# Reading a Binder Interface, Edit by Edit

The target is a bacterial flavin reductase domain-containing protein, met here by a small designed protein, the binder.

Target sequence: MTQSGTEGVSALDFREAMSRWASGVAVVSVRDADGIAATTVSSFSSLSLTPPLVVLSLQQSSRTLKRVEAARRFSVSVLSTIQRDVSVRCATGEAEGRMFDEGAFVQDSLVGLACALLDVHRYGDHLLLVGRVERIQRGADGEPLLYWNRAYRALTAHPEPGPAPK

Starting design, the first baseline: MEDYDFDDEIAEDLYLEEAVKELKRRGVFDGDVNELLRRLTEEQAQELLEEAAEYWRNKGSRFRFRL

A model of the two together, with the target as the first chain:
């Protein structure tokens, strides 16, 4: 049942509410002896400046989570607006090695963060991963890929006021 | 516990949109993802996601979910 019928917040209501929260799009990845594992997240955020920490969540049965835990490290790539196809492929298990550089960063992303896995904690159906950023790789100039209202979005300028009527 | 591609809401949304497209093609549904989920129990929604993910990964496979 998608909604319990009790007094709590239903999963459906929660999903609808969260669709109003805009986010960037990032790819979490790790390279190991078996190649690249990668998955798309909208849960990426900064956590701390000193030390430099980031946070994201992965589903408890995630293939990428298992390999990140084994490696004790991961990379985060912040995607640009021209990288929607990268996001789709990494979200659906279709990431390919050629999409990533030697540091396991998505080629031509806006920025890459090389992280040590500091901590993992389970909350509900996801694990919260805390990463310590050990290296930053500047990427291509560009605008971010965004996600809002269950669709990919791009930035637009704030409308300028029209000329005042005389 | 099986390995999943469902790490994030983006993946779930992609699978659900594909499922809605297929249900529309069959003529058995004409709404959007939210309208579909409102009709379903949690168990049916989970089944829908699993079938949609299978359908996505195996192009040419049959989408077996019944509304």
């Amino acid at each position: 049942m998608t909604q319990s019928g009790t007094e709590g917040v239903s999963a459906l209501d929660f999903r609808e509410a969260m669709s109003r929260w805009a986010s960037g799009v990032a790819v979490v990845s790790v390279r190991d002896a078996d190649g690249i594992a990668a998955t798309t997240v909208s849960s990426f955020s900064s956590l701390s400046l000193t030390p430099p920490l980031v946070v994201l969540s992965l589903q408890q049965s995630s293939r990428t989570l298992k390999r990140v835990e084994a490696a004790r490290r991961f990379s985060v790539s912040v995607l640009s607006t021209i990288q929607r196809d990268v996001s789709v492929r990494c979200a659906t298990g279709e990431a390919e090695g050629r999409m990533f550089d030697e540091g396991a960063f998505v080629q031509d992303s806006l920025v890459g963060l090389a992280c040590a896995l500091l901590d993992v904690h389970r909350y509900g159906d996801h694990l919260l991963l805390v990463g310590r950023v050990e290296r930053i790789q500047r990427g291509a100039d560009g605008e971010p890929l965004l996600y809002w209202n269950r669709a990919y979005r791009a930035l637009t300028a704030h409308p300028e006021p029209g000329p005042a009527p005389k | 516990m099986e390995d999943y591609d469902f790490d994030d809401e983006i993946a779930e949304d992609l699978y659900l949109e594909e499922a809605v497209k297929e249900l529309k093609r069959r003529g058995v549904f004409d709404g959007d993802v939210n309208e579909l989920l409102r009709r379903l129990t949690e168990e049916q929604a989970q089944e829908l996601l699993e079938e949609a993910a299978e359908y996505w990964r195996n192009k040419g496979s049959r989408f077996r979910f019944r509304l």

Structures and outcomes alike are computed, taken from a model's own judgment of each interface, and nothing here has been measured in a laboratory.

## 1. Asp8Asn/Leu40Met

Asp8 lies in the binder's N-terminal loop, and Leu40 in the loop before helix 3. What happens when the first loses its charge and the second becomes a more flexible hydrophobic residue?

Prediction: the pair is expected to make little difference, so the baseline stays as it is. In the baseline, Asp8 hydrogen-bonds to Ser42 of the target, both side chain and backbone, and rests against Val41. Asn8 gives all that up for a slight touch on the target's His126, while Met40 only grazes the target's Leu12. The whole pose shifts, and other binder residues make new contacts: Glu9 now hydrogen-bonds to Ser42, and Asp13 leans on Tyr147. Those gains may offset the losses, but with two edits and a moved pose, neither edit can be judged alone.

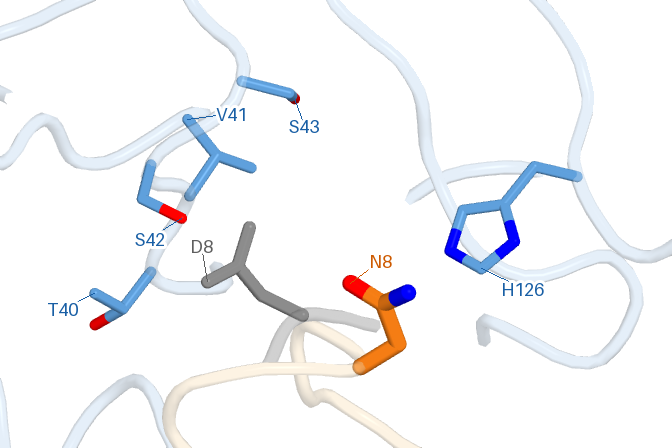
Close-up of Asp8Asn, with the old side chain in gray, the new one in orange and the target's Thr40, Val41, Ser42, Ser43 and His126 in blue. These views use one predicted model apiece and draw its polar contacts as dashes; the discussion ignores those that don't recur across predictions.

## 2. Lys59Pro

Lys59 sits near the binder's C-terminus, just past helix 3. Does a rigid, uncharged proline matter here?

Prediction: predicted affinity stays about level, and the baseline is kept. Neither Lys59 nor Pro59 has a lasting contact with the target, which probably explains the flat result. Small changes appear elsewhere: binder Asp3 pairs with the target's Arg63 instead of its Lys66, and binder Ile10 loses touch with the target's Tyr152.

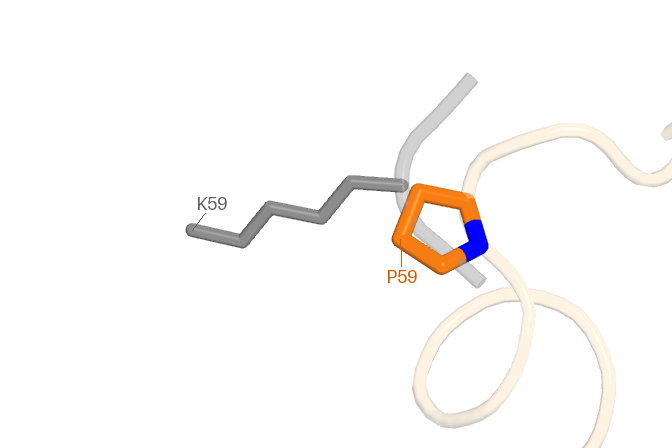
Close-up of Lys59Pro, where no target residue is close enough to be drawn.

## 3. Arg57His

Arg57 is on helix 3, next to Trp56. What if this long, positive side chain becomes a shorter aromatic one that carries little or no charge?

Prediction: this edit is expected to help, and the variant becomes the new baseline. Arg57 sits near the target's Arg63, so two positive charges face each other. His57 instead hydrogen-bonds to the backbone of the target's Thr92 and lies against Thr92 and Glu94. Easing the repulsion while gaining a polar contact is a likely reason. There are costs, since Trp56 loses its own hydrogen bond to Thr92, but the backbone of binder Phe6 picks up one to the target's Gln59.

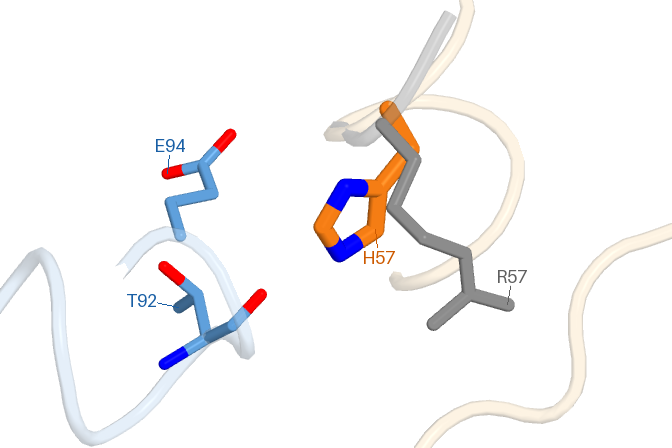
Close-up of Arg57His, with the target's Thr92 and Glu94 drawn.

## 4. Ala11Arg

Ala11 is a small residue in the first turns of helix 1. Is there something to gain from a long, charged side chain in its place?

Prediction: predicted affinity decreases, and the baseline is unchanged. Ala11 rests against the target's Ala91. Arg11 keeps that contact and adds a hydrogen bond to the backbone of Ala91, so the edited position looks richer than before. The damage shows elsewhere: binder Asp5 loses its salt bridge with the target's Arg63, Phe6 loses its backbone hydrogen bond to Gln59, and Ile10 comes away from Val25. Arginine's bulk may be what disturbs these neighbors.

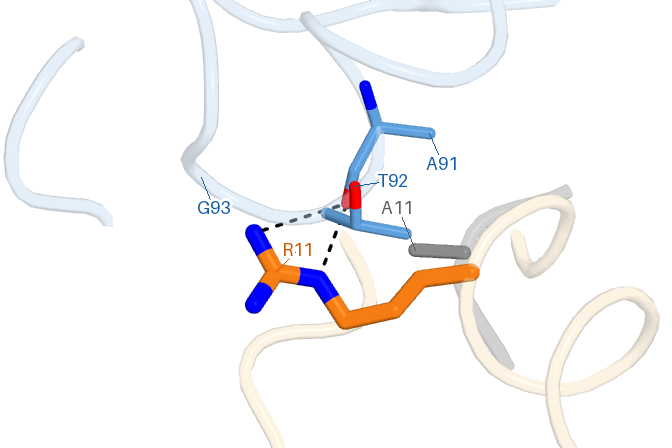
Close-up of Ala11Arg, with the target's Ala91, Thr92 and Gly93 drawn.

## 5. Ile10Leu/Asn34Tyr

Ile10 is on helix 1 and Asn34 on helix 2. How does the interface respond when one hydrophobic residue replaces another of the same size, while a small polar residue becomes a large aromatic one?

Prediction: the pair is expected to hurt, and it is not carried forward. Ile10 nestles against the target's Val25, Ser42 and Tyr147; Leu10 keeps Tyr147, gains Tyr152 and loses the other two. Asn34 hydrogen-bonds to the target's Arg150, whereas Tyr34 spreads over Arg15, Glu16 and Arg150. In the loop, Asp5 and Asp8 each lose a hydrogen bond to the target. Leucine's different branching may suit the site less well, but the tyrosine could equally be at fault.

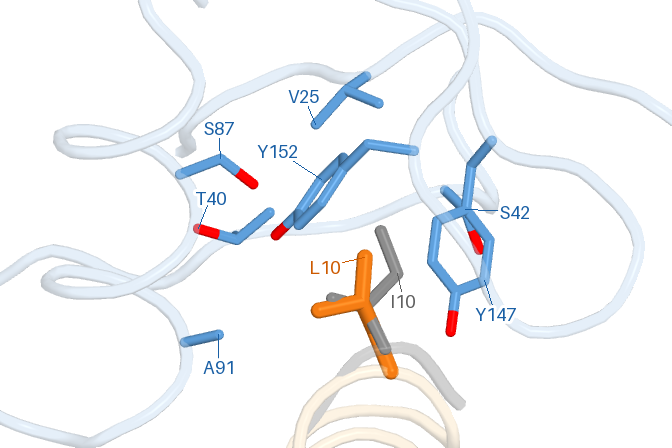
Close-up of Ile10Leu, with the target's Val25, Thr40, Ser42, Ser87, Ala91, Tyr147 and Tyr152 drawn.

## 6. Glu12Gln

Glu12 is on helix 1. Glutamine has nearly the same size and shape but no charge. Is shape enough?

Prediction: predicted affinity decreases, and the baseline stands. Glu12 forms a salt bridge with the target's Arg15, while Gln12 manages only a hydrogen bond to it. Losing the negative charge opposite a positive one is the simplest explanation. It may not be the whole story, because Asp5 also loses its salt bridge with the target's Arg63, and Phe6 its backbone hydrogen bond to Gln59.

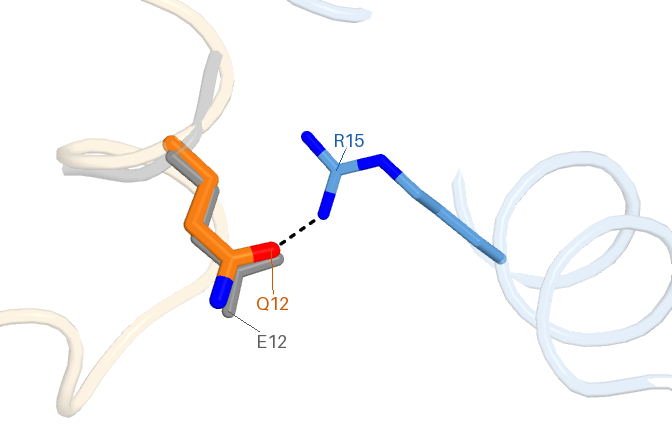
Close-up of Glu12Gln, with the target's Arg15 drawn.

## 7. Glu12Leu/Asn34Asp

Position 12 now receives a hydrophobic side chain, while Asn34 on helix 2 gains a negative charge. Can one change make up for the other?

Prediction: the pair is expected to hurt badly, so the baseline remains. Leu12 merely rests against the target's Arg15, with the salt bridge gone. Asp34 does the reverse, turning a hydrogen bond to the target's Arg150 into a salt bridge. That gain evidently does not rescue the variant, and Asp5 again loses its salt bridge with Arg63. The missing charge at position 12 is a plausible cause, though the two edits are not separated here.

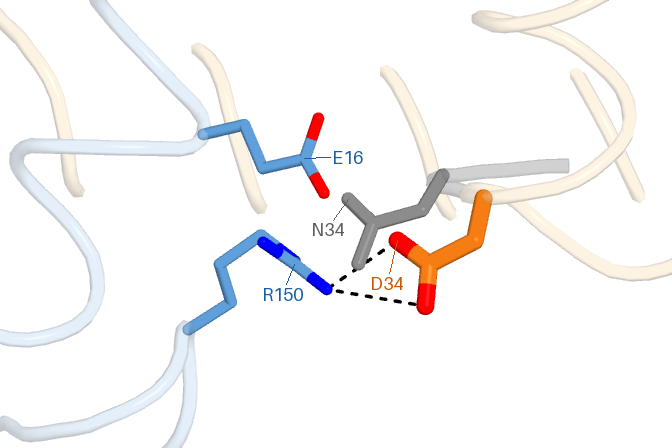
Close-up of Asn34Asp, with the target's Glu16 and Arg150 drawn.

## 8. Ile10Glu

Position 10 on helix 1 comes up again, this time with a negatively charged side chain. Does the target accept it?

Prediction: predicted affinity decreases sharply, and the edit is dropped. Glu10 hydrogen-bonds to both the side chain and the backbone of the target's Ser42 and still lies against Tyr147, but the contact with Val25 disappears. A charged group is probably a poor match for a spot where a hydrophobic side chain had rested on Val25 and Tyr147. New hydrogen bonds do not guarantee a better interface. Asp5 also loses its salt bridge with the target's Arg63.

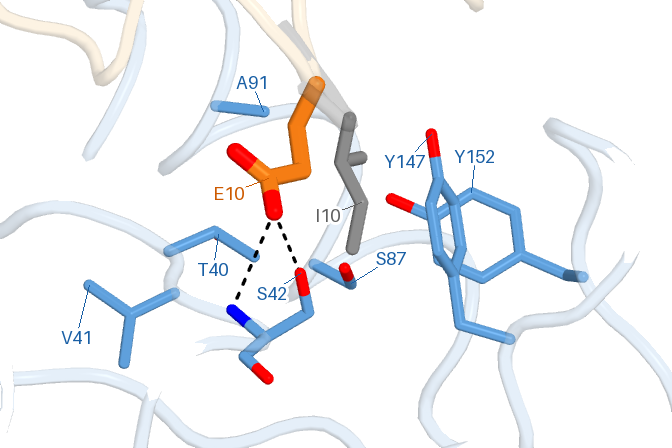
Close-up of Ile10Glu, with the target's Thr40, Val41, Ser42, Ser87, Ala91, Tyr147 and Tyr152 drawn.

## 9. Glu2Asn/Ile10Leu

Leucine returns at position 10, now paired with an edit near the very start of the binder, where Glu2 gives up its charge. Does the different partner change the picture?

Prediction: this combination is expected to hurt, leaving the baseline in place. Leu10 touches the target's Val25, Thr40, Tyr147 and Tyr152, missing only Ser42 from the isoleucine's set. Position 2 has no lasting target contact before or after. In the loop, though, the backbones of Asp3 and Phe6 lose their hydrogen bonds to Arg63 and Gln59, and Asp7 loses one to the backbone of Gln59. Leucine may again fit less well than isoleucine, but Glu2Asn could contribute too.

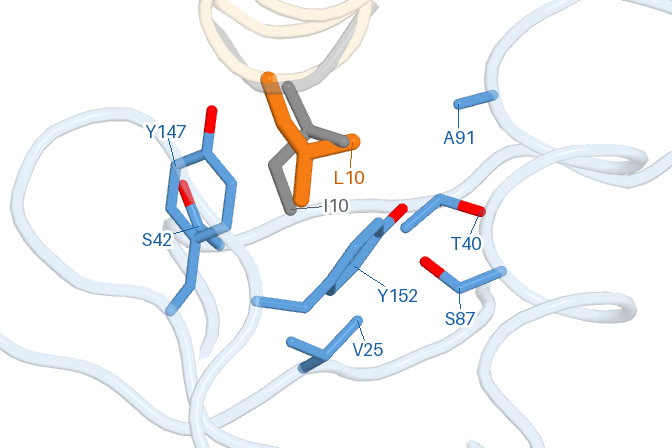
Close-up of Ile10Leu in this variant, with the target's Val25, Thr40, Ser42, Ser87, Ala91, Tyr147 and Tyr152 drawn.

## 10. Tyr15Pro

Tyr15 is well inside helix 1. What does proline do there?

Prediction: predicted affinity drops steeply, and the baseline is retained. Tyr15 lies against the target's Thr92. For the proline variant, the model does not settle on a reliable way for the binder to sit, so there are no new contacts to interpret. Proline tends to break a helix when placed in its interior, and helix 1 carries much of this interface, so a disrupted helix is the likely cause.

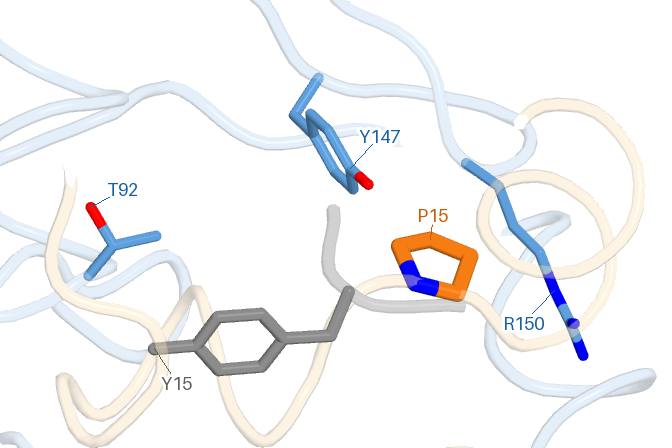
Close-up of Tyr15Pro laid onto the earlier design's pose, with the target's Thr92, Tyr147 and Arg150 drawn.

## 11. Tyr55Leu

Tyr55 is on helix 3, beside Trp56. What follows from swapping an aromatic residue for a smaller, purely hydrophobic one?

Prediction: predicted affinity increases, and the variant becomes the new baseline. The contacts do not say why. Neither Tyr55 nor Leu55 has a lasting contact with the target, and no change shows up elsewhere in the interface. An effect inside the binder itself is possible, but nothing here demonstrates it.

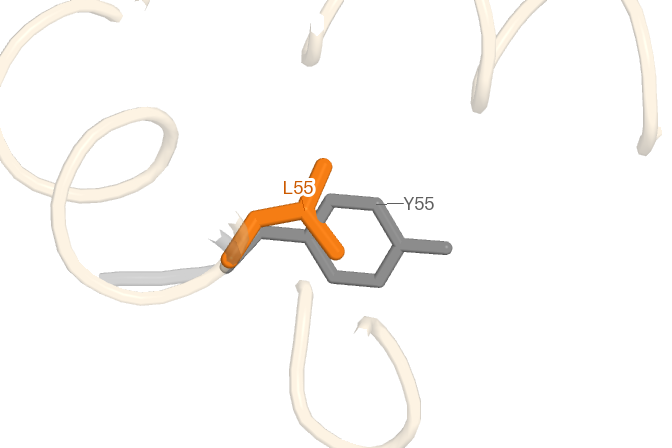
Close-up of Tyr55Leu, where no target residue is close enough to be drawn.

## 12. Ala11Thr/Ala45Val

Two alanines each grow modestly: position 11 on helix 1 gains a small polar side chain, and position 45 on helix 3 a small hydrophobic one. Does the interface have room?

Prediction: the pair is expected to help, and both edits are carried into the new baseline. Thr11 stays against the target's Ala91 and adds a hydrogen bond to its backbone. Arg11 made the same bond in a losing variant, so the bond alone does not decide the matter; threonine's smaller size may. Val45 only skims the target's Arg15, where Ala45 had no lasting contact. Nearby, binder Glu42 gains a salt bridge with Arg15, and binder Val33 settles against Arg150. The two edits are not tested apart, so the credit stays shared.

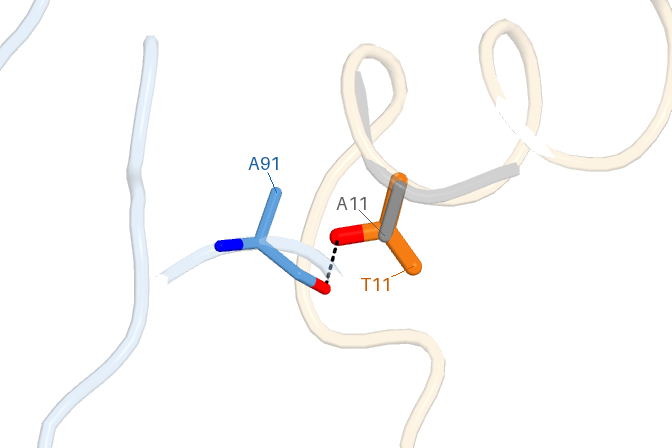
Close-up of Ala11Thr, with the target's Ala91 drawn.

## 13. Asp3Glu

Asp3 is in the N-terminal loop. Glutamate keeps the charge and extends the reach. Is the extra length useful?

Prediction: predicted affinity is essentially unchanged, and the baseline holds. In both versions the contact is a hydrogen bond from the binder's backbone at position 3 to the target's Arg63. Since the side chain is not making that bond, changing it probably matters little.

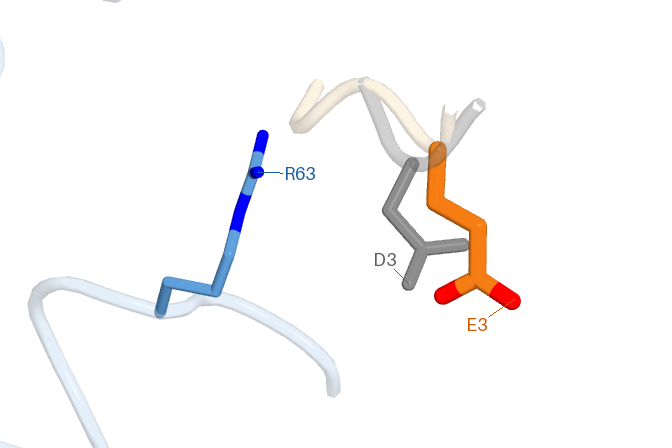
Close-up of Asp3Glu, with the target's Arg63 drawn.

## 14. Glu9Pro

Glu9 stands at the beginning of helix 1. How does proline fare at this end of the helix?

Prediction: the edit is expected to be neutral, and the baseline is kept. Glu9 has only glancing contact with the target's Met18, Ser42 and Tyr147, and Pro9 keeps just the one with Ser42. Little is lost because little was there. Proline is also generally tolerated in a helix's first turn, unlike deeper inside, which may be why this variant escapes the fate of Tyr15Pro.

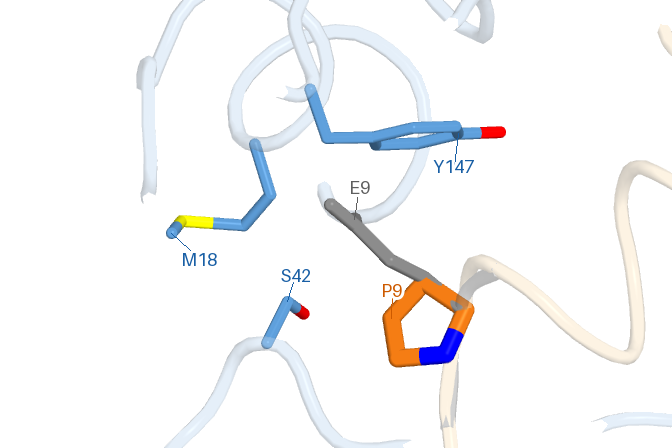
Close-up of Glu9Pro, with the target's Met18, Ser42 and Tyr147 drawn.

## 15. Arg38Met

Arg38 is on helix 2. What happens when its positive charge gives way to a flexible hydrophobic side chain?

Prediction: no real change in affinity is predicted, and the baseline stays. Arg38 forms a salt bridge with the target's Glu16. Met38 abandons it and rests against the target's Leu12 instead. One reasonable reading is that a hydrophobic contact roughly pays for the lost charge pair.

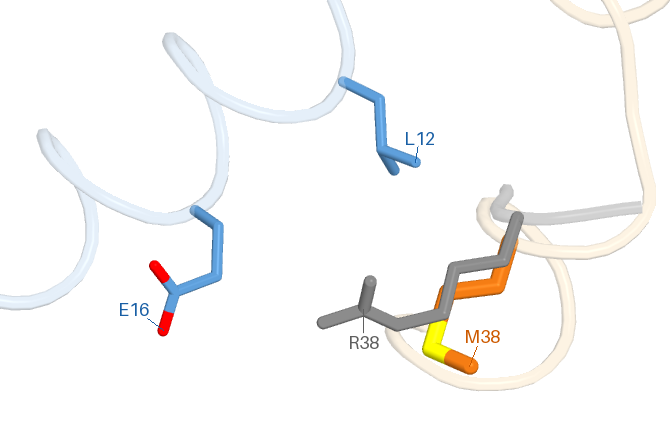
Close-up of Arg38Met, with the target's Leu12 and Glu16 drawn.

## 16. Asp8Gly

Asp8, in the N-terminal loop, is edited again, this time on its own and down to no side chain at all. Can the loop do without it?

Prediction: this edit is expected to hurt, and the baseline is unchanged. Asp8's hydrogen bonds to the side chain and backbone of the target's Ser42 vanish, as does its contact with Val41. Gly8 has only a faint touch on His126. With no side chain, glycine cannot replace those bonds, which is the likely reason. Asn8 lost the same contacts without a predicted penalty, but it came with a second edit and a shifted pose.

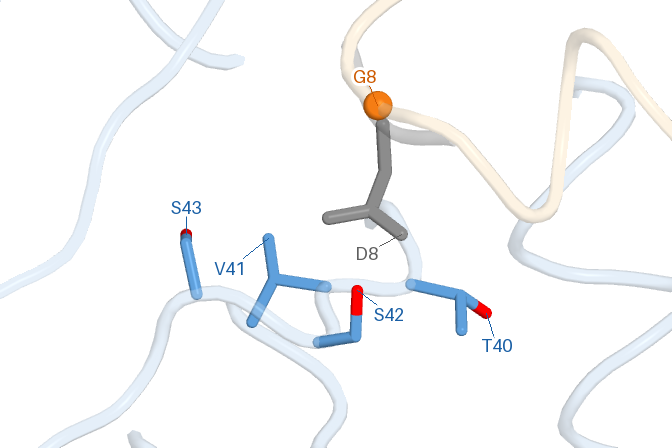
Close-up of Asp8Gly, with the target's Thr40, Val41, Ser42 and Ser43 drawn.

## 17. Asp3Gln

Back at position 3 in the loop, glutamine is longer than aspartate and uncharged. Does it find anything new to hold?

Prediction: predicted affinity barely moves, so the baseline remains. The backbone hydrogen bond to the target's Arg63 persists, and the Gln3 side chain adds one to the backbone of Ser61. The extra bond brings no visible benefit, perhaps because it forms at the edge of the interface.

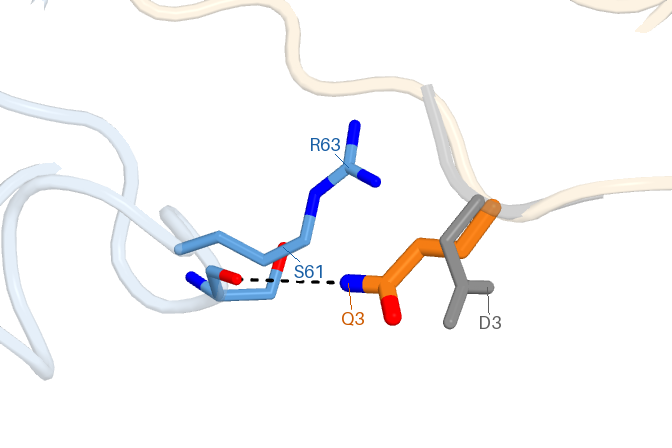
Close-up of Asp3Gln, with the target's Ser61 and Arg63 drawn.

## 18. Asp3Asn

Asparagine matches aspartate in size but removes its charge. Does the charge at position 3 count?

Prediction: the edit is expected to leave affinity about where it was, and the baseline is not replaced. The backbone hydrogen bond to the target's Arg63 is the contact before and after, so the side chain's charge seems to matter little here.

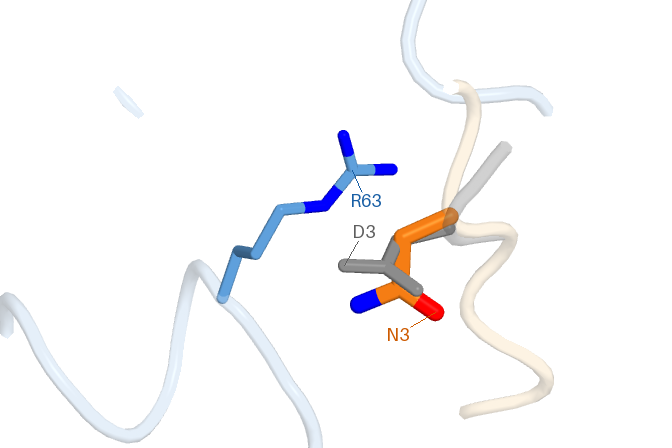
Close-up of Asp3Asn, with the target's Arg63 drawn.

## The design that stands at the end

The overall best is the baseline carrying Arg57His, Tyr55Leu and Ala11Thr/Ala45Val. Its predicted affinity is far better than the starting design's, and the model is confident of the interface. Whether it binds in reality is unknown.

Final design: MEDYDFDDEITEDLYLEEAVKELKRRGVFDGDVNELLRRLTEEQVQELLEEAAELWHNKGSRFRFRL

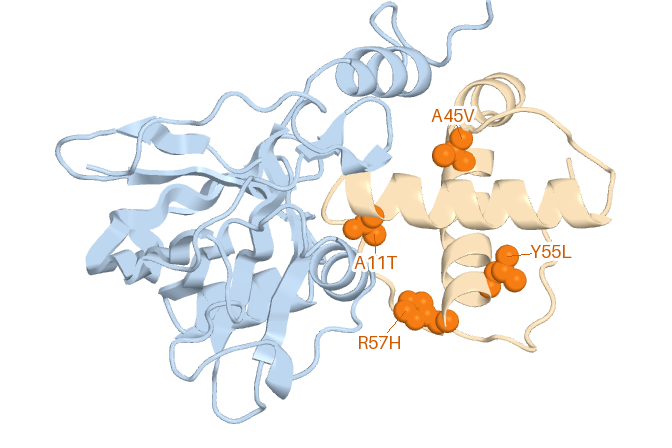
The whole final complex, with the target in pale blue, the binder in pale orange and the side chains that differ from the start as orange spheres.

## What this target wants from a binder

The predictions favor a negatively charged N-terminal loop. Asp5 pairs with the target's Arg63, Asp7 hydrogen-bonds around Thr39, Gln59 and Ser62, and Asp8 holds Ser42. Only Asp8 was edited directly: glycine is predicted to hurt, while asparagine's neutral result is clouded by its partner edit. Position 3 is forgiving, as its lasting contact comes from the backbone.

On helix 1, position 10 favors isoleucine. Glutamate is predicted to be much worse, and leucine fell short both times, though always with a second edit. Position 12 favors glutamate, facing the target's Arg15; losing the charge is predicted to hurt even when the shape is kept. Position 11 seems to want something small: arginine is predicted to hurt, and threonine appears in a winning pair. Keep proline out of the helix interior, although the helix's first residue tolerates it.

On helix 3, position 57 favors histidine over an arginine that crowds the target's Arg63. Trp56, lying against Val88 and Thr92, was never edited, so its importance is only suggested by its contacts. Leucine at position 55 is favored for reasons the contacts do not reveal.

Two habits are worth keeping. Match charge to charge, with acids toward the target's Arg15, Arg63 and Arg150, and avoid adding positive charge beside them. And do not judge an edit by its new hydrogen bonds alone: Arg11 and Glu10 both gained some, and both are predicted to weaken binding.